# A nanobody against translation initiation factor IF-1

A glutamate on a strand near the N-terminus of translation initiation factor IF-1 marks the site, where it meets both arginine and tyrosine side chains of the starting nanobody. All structures and outcomes here are computed, and each verdict on binding rests on a prediction of interface quality, with nothing measured.

Target: MAKKDGAIEVEGRVVEPLPNAMFRIELENGHKVLAHISGKMRQHYIRILPEDRVVVELSPYDLSRGRIVYRYK

Starting nanobody: QVQLVESGGGLVQAGGSLRLSCAASGSISNLRAMGWYRQAPGKQRELVAVIYIGGYTLYADSVEGRSTISSDNAKNTVYLQLSSLKPEDTAVYYCNARIRVSPTSYEDIRYWGQGTQVTVSS

This is the structural model for those sequences.
Amino acid sequence: MAKKDGAIEVEGRVVEPLPNAMFRIELENGHKVLAHISGKMRQHYIRILPEDRVVVELSPYDLSRGRIVYRYK
Amino acid sequence: QVQLVESGGGLVQAGGSLRLSCAASGSISNLRAMGWYRQAPGKQRELVAVIYIGGYTLYADSVEGRSTISSDNAKNTVYLQLSSLKPEDTAVYYCNARIRVSPTSYEDIRYWGQGTQVTVSS
């Protein structure tokens, strides 16, 4: 899957799942963002668990929100 | 290969300011982010600030409001301006670069500089 130009992709740690298939993600500085799993990861049944390390593509319209695009092994 | 060269460290009185510089060279076309970390004796290395391609920045709470990370993309150089320095800011400051493994990868490799000493006297 090709990445979009100019996307802000940050590393984070999954803190906890939230309602409506959202997750709370802690960024490297301790700040939190809310993210949903990407459609591609959902199609491949990728599970996201607390303490997983992930890459989050941040929304350019709301940097407190994003989508999880990668889970580190 | 990527080389990172830090400069700008030194001895400064509390309340003073320093500007750290880090020039990157080598295979940097897939650069994702550059940043600064610091390590005081007996402590773990900790984030100070990071700037991502596109201009998004993160700061550790301990330096937010007292630091500014910026970049000069023409020179492949990032800067960390530190002000209102305190003795607890004394540490070796390391430049870090995150380079994507490939243009389509979400994984990166971290490269580190040799560090520059910042010492803040009271």

Residues are numbered sequentially along each chain, with no antibody scheme. Every mutation is made in the nanobody and judged against the best design so far.

## Round 1: Y106D

Q: The binder's CDR3 Tyr106 lies against target Glu9, Val55, Val69 and Tyr70. What does Y106D do?

A: The design is far less likely to bind, by the model, and the mutation is dropped. Aspartate reaches only Tyr70. It probably covers too little of the valine patch and brings an unwelcome negative charge toward Glu9.

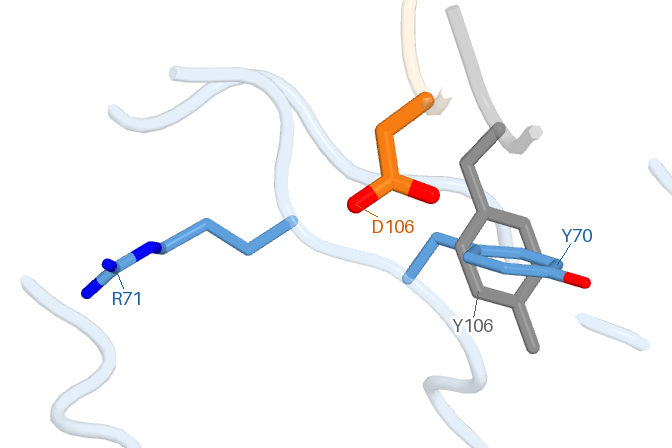
Y106D near target Tyr70 and Arg71, with the old binder laid onto the new pose, the old side chain gray, the new one orange and target residues blue. In every panel, a dashed line is a polar contact in that particular model; the text counts only contacts that most of the models share.

## Round 2: Y52K

Q: In CDR2, Tyr52 rests on target Val10. How does Y52K fare?

A: It ranks far lower and is discarded. The model cannot place the binder reliably, so no new contacts can be read. A flexible, charged lysine is presumably a poor substitute for a ring against valine.

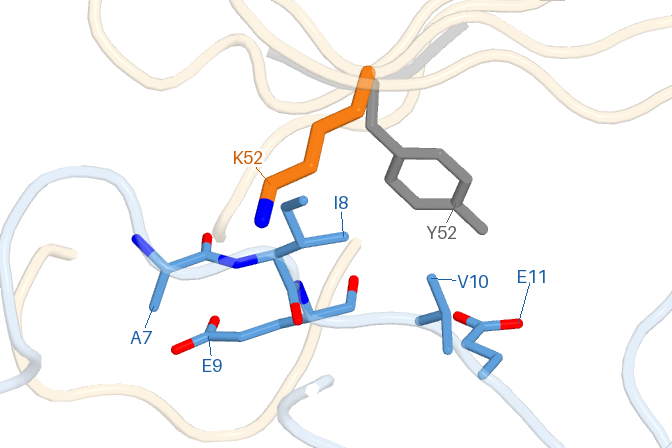
Y52K laid onto the earlier design's pose, beside target Ala7 through Glu11.

## Round 3: Y106N

Q: Binder Tyr106 still spans target Glu9, Val55, Val69 and Tyr70. What about Y106N?

A: The variant is inferior by the score, so tyrosine stays. Asparagine touches Val69 and Tyr70 but misses Glu9 and Val55. Its setback is smaller than aspartate's, suggesting that losing the ring is costly and a negative charge adds to the cost.

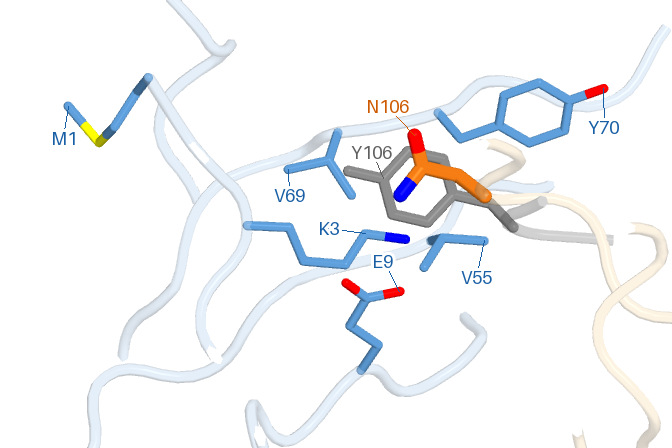
Y106N with target Glu9, Val55, Val69 and Tyr70.

## Round 4: P103E

Q: Pro103, in CDR3, only grazes target Lys3. What follows from P103E?

A: This design ranks higher, and the mutation is carried forward. Glutamate finds no lasting partner, and the salt bridge from binder Arg110 to target Glu28 disappears. The contacts do not explain the gain.

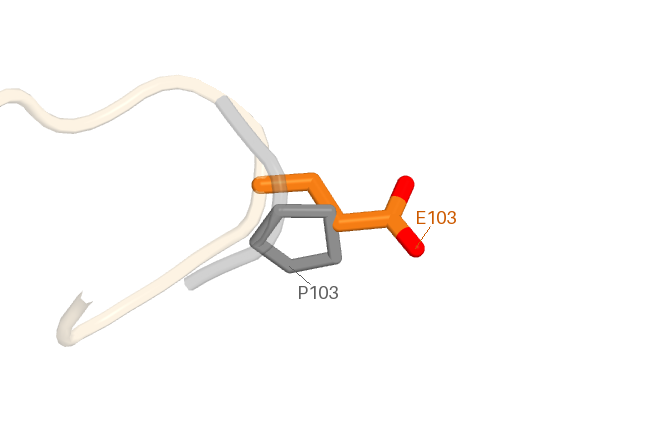
P103E, with no target residue close enough to be drawn.

## Round 5: G54R

Q: Gly54 of CDR2 brushes target Ala2. How does the model respond to G54R?

A: It finds binding more likely, and G54R joins P103E. Arginine hydrogen-bonds to the backbone of target Gly6, while binder Tyr52 and Ile53 gain contact with target Ile8 and Gly6, respectively. Some contacts go, including the hydrogen bond from binder Asp61 to target His31. A better hold on the N-terminal loop plausibly outweighs them.

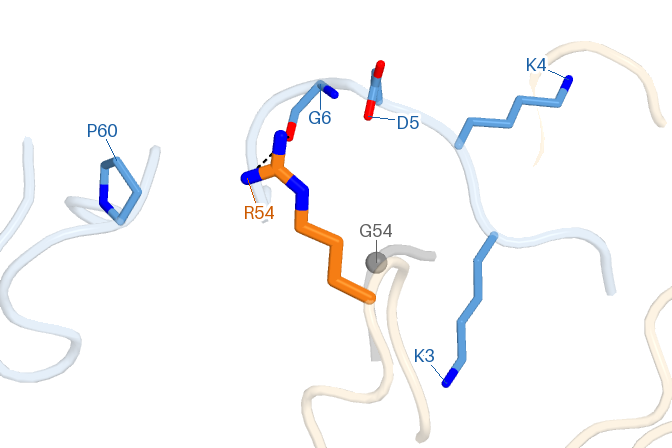
G54R with target Lys3, Lys4, Asp5, Gly6 and Pro60.

## Round 6: Y56W

Q: CDR2 Tyr56 nestles among target Ile8, Val10, Leu58 and Leu63. What is the effect of Y56W?

A: By the score it is far inferior, and it is set aside. No dependable binding arrangement emerges. Tryptophan's fused rings may be too bulky for this hydrophobic hollow.

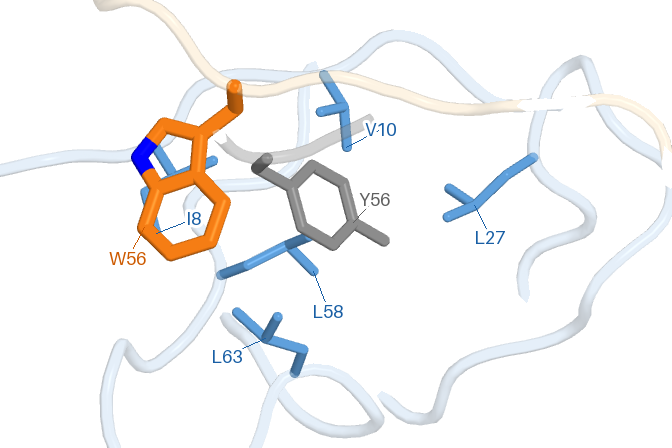
Y56W with target Ile8, Val10, Leu27, Leu58 and Leu63.

## Round 7: D108G

Q: Asp108 in CDR3 hydrogen-bonds to target Tyr72 and sits near the like-charged Glu11. Where does D108G rank?

A: Far lower, so aspartate remains. The binder settles differently, with glycine making backbone hydrogen bonds to target Arg71 and Lys73, and binder Arg32 no longer lying against target Glu9. Aspartate's bond to Tyr72, or its lower flexibility, may hold the loop in place and matter more than the repulsion.

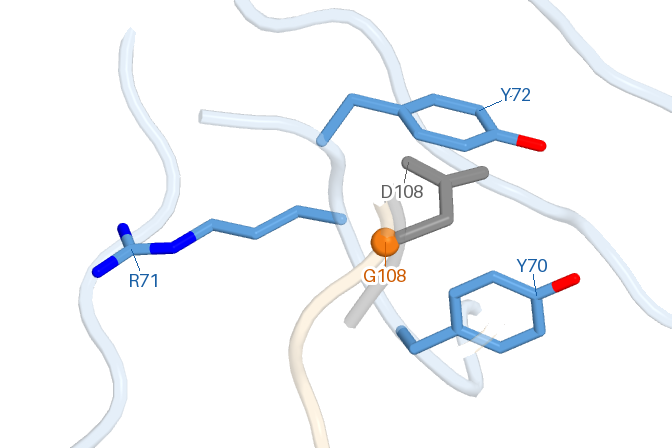
D108G with target Tyr70, Arg71 and Tyr72, the old binder laid onto the new pose.

## Round 8: R54I

Q: The binder's Arg54 hydrogen-bonds to the backbone of target Gly6. What happens with R54I?

A: Binding becomes much less likely, by the model, and arginine is retained. Isoleucine leans on target Gly6 and Ile8, the binder repositions, and its Arg32 loses a salt bridge to target Glu9. Isoleucine's side chain cannot donate a hydrogen bond, and its branching may strain a turn that originally held glycine.

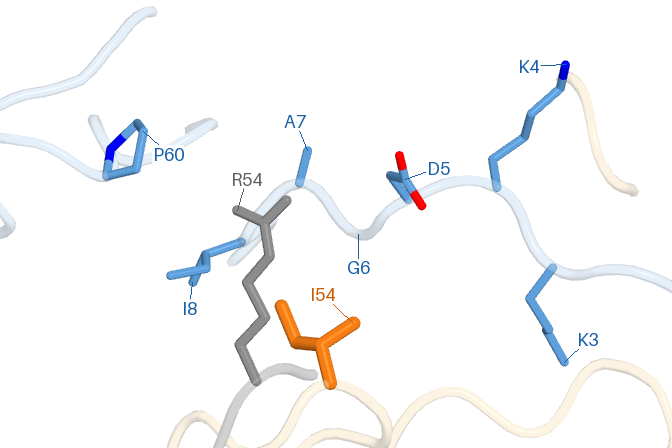
R54I with target Lys3 through Ile8 and Pro60.

## Round 9: I53A

Q: Ile53 of CDR2 contacts target Gly6, Ala7 and Ile8. What comes of I53A?

A: The result is superior by the score, and I53A is kept alongside P103E and G54R. Alanine touches only Gly6, but binder Arg54 now forms backbone-to-backbone hydrogen bonds with target Lys3 and Lys4, and binder Arg32 reaches target Val55. Less bulk seems to let the two backbones pair.

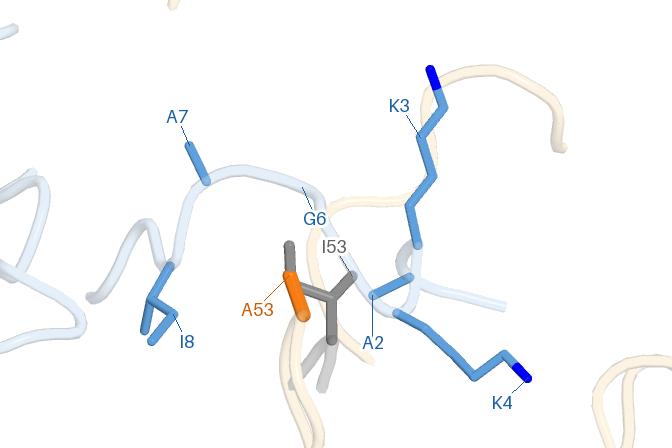
I53A with target Ala2, Lys3, Lys4, Gly6, Ala7 and Ile8.

## Round 10: E107I

Q: CDR3 Glu107 lies alongside target Tyr70. How does E107I compare?

A: It ranks lower and is not adopted. Isoleucine also meets Tyr70, but binder Asp108 loses its hydrogen bond to target Tyr72, and binder Arg32 its packing against target Glu9 and Val55. The branched side chain may disturb how the loop sits.

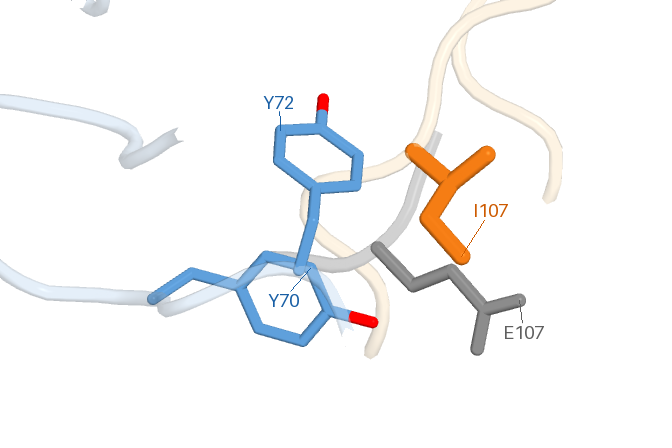
E107I with target Tyr70 and Tyr72.

## Round 11: Y52W

Q: Binder Tyr52 now covers target Glu9 and Val10. What does the model make of Y52W?

A: It judges the design far less likely to bind, so Tyr52 stays. The predicted complex is too uncertain to interpret. With lysine also faring badly, the position appears to need tyrosine's particular size and shape.

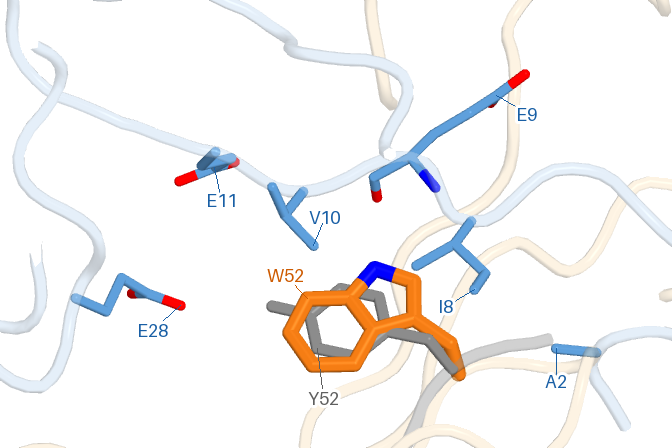
Y52W laid onto the earlier design's pose, near target Ile8 through Glu11 and Glu28.

## Round 12: Y56F

Q: The binder's Tyr56 still contacts target Ile8, Val10, Leu58 and Leu63. How does Y56F turn out?

A: It ranks about level, leaving the best design so far unchanged. Phenylalanine meets the same residues. The hydroxyl therefore looks dispensable, and the contrast with tryptophan suggests that a single ring is what fits.

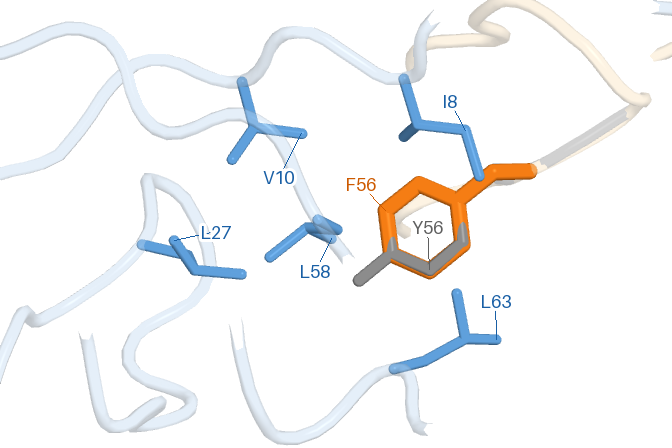
Y56F with target Ile8, Val10, Leu27, Leu58 and Leu63.

## Round 13: R100K

Q: Arg100 of CDR3 forms a salt bridge with target Glu9. What does R100K bring?

A: The two designs are comparable by the score, and arginine stays. Lysine preserves the bridge and also rests against Glu9, so either long, positive side chain seems to serve.

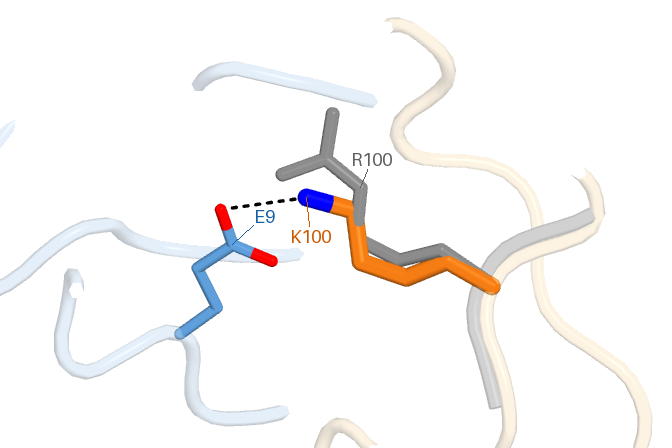
R100K with target Glu9.

## Round 14: M34F

Q: Met34, in CDR1, makes glancing contact with target Met1. What is the verdict on M34F?

A: The design is about as likely to bind, by the model, and the mutation is not kept. Phenylalanine sits more fully against Met1, while binder Val78 loses touch with it. Trading contacts at this probably mobile chain end seems to matter little.

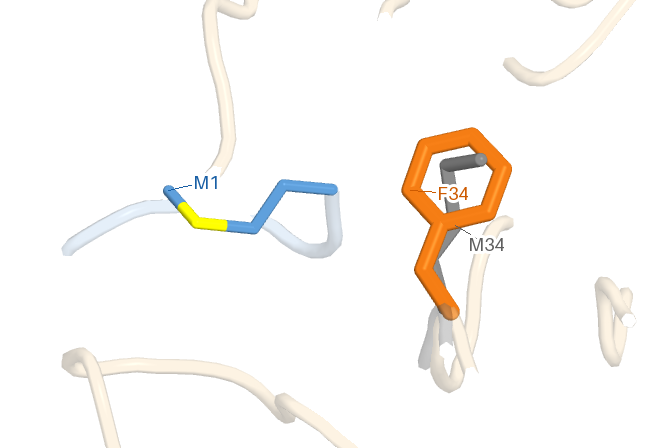
M34F with target Met1.

## Round 15: L31P

Q: CDR1 Leu31 rests against target Met1. Where does L31P land?

A: Its rank is essentially unchanged, so leucine remains. Proline touches target Met1, Ala2 and Lys3, but binder Arg54 loses its packing against target Lys4 and Pro60. The gains and losses may cancel.

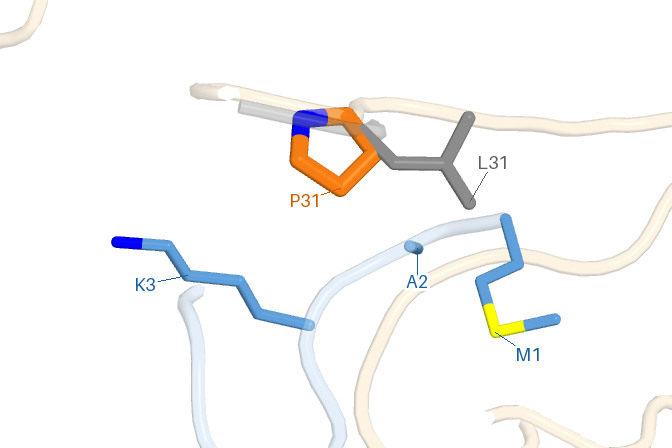
L31P with target Met1, Ala2 and Lys3.

## Round 16: L58F

Q: The binder's Leu58, in CDR2, fits against target Leu27 and Asn29. What results from L58F?

A: A design far inferior by the score, which is dropped. The model settles on no trustworthy placement. A rigid ring may not fit the space that leucine occupies.

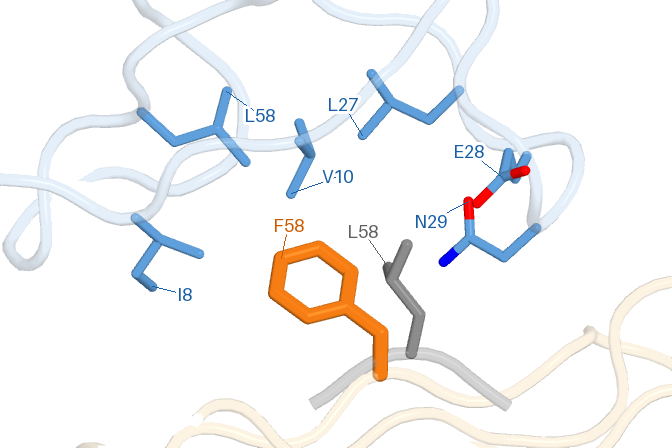
L58F with target Ile8, Val10, Leu27, Glu28, Asn29 and Leu58.

## Round 17: R100D

Q: Binder Arg100 remains paired with target Glu9. How does R100D fare?

A: It ranks far lower and is discarded. Aspartate forms a salt bridge with target Lys4 instead, and binder Arg32 loses its own bridge to Glu9. Since lysine is tolerated, positive charge facing Glu9 is probably what counts.

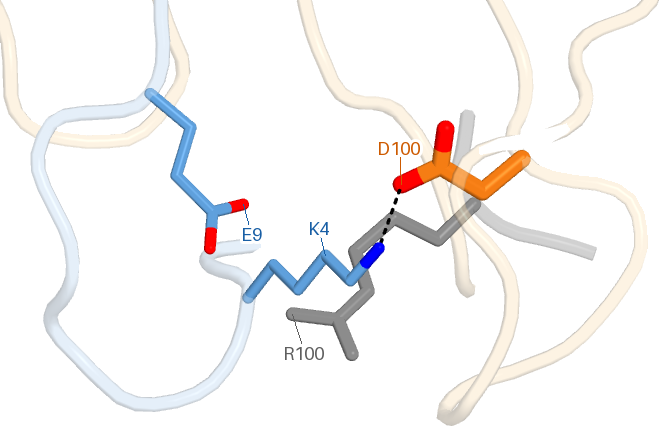
R100D with target Lys4 and Glu9.

## The best design

The best design overall comes from round 9 and carries I53A/G54R/P103E. It is far more likely to bind than the starting nanobody, by the model, and its interface is predicted with confidence.

Final nanobody: QVQLVESGGGLVQAGGSLRLSCAASGSISNLRAMGWYRQAPGKQRELVAVIYARGYTLYADSVEGRSTISSDNAKNTVYLQLSSLKPEDTAVYYCNARIRVSETSYEDIRYWGQGTQVTVSS

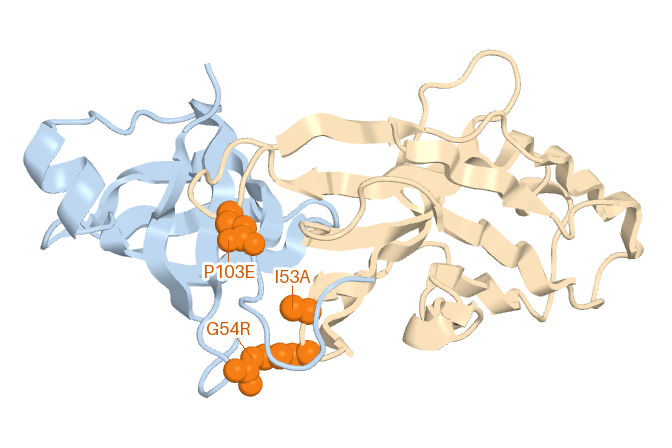
The whole final complex, with the target pale blue, the binder pale orange and side chains that differ from the start as orange spheres.

## What this target wants

The predictions favor closely fitted hydrophobic side chains on the binder: tyrosine at 52 over target Val10, tyrosine or phenylalanine at 56 among target Ile8, Val10, Leu58 and Leu63, leucine at 58 against target Leu27, and tyrosine at 106 across target Val69 and Tyr70.

They also favor positive charge facing the target's glutamates, with arginine or lysine at binder position 100 for Glu9. Binder Arg32, Arg98 and Arg110 pair with target Glu9, Glu28 and Glu11, respectively, though no round mutates them. The target's N-terminal loop is best met by a small residue at binder position 53 beside arginine at 54. In CDR3, Glu107 and Asp108 are preferred to the replacements tried, and Glu103 helps for reasons that remain unclear. Binder positions 31 and 34 show some latitude.

The predictions argue against larger rings at binder positions 52, 56 and 58, lysine at 52, isoleucine at 54 or 107, glycine at 108, short polar side chains at 106, and negative charge at 100.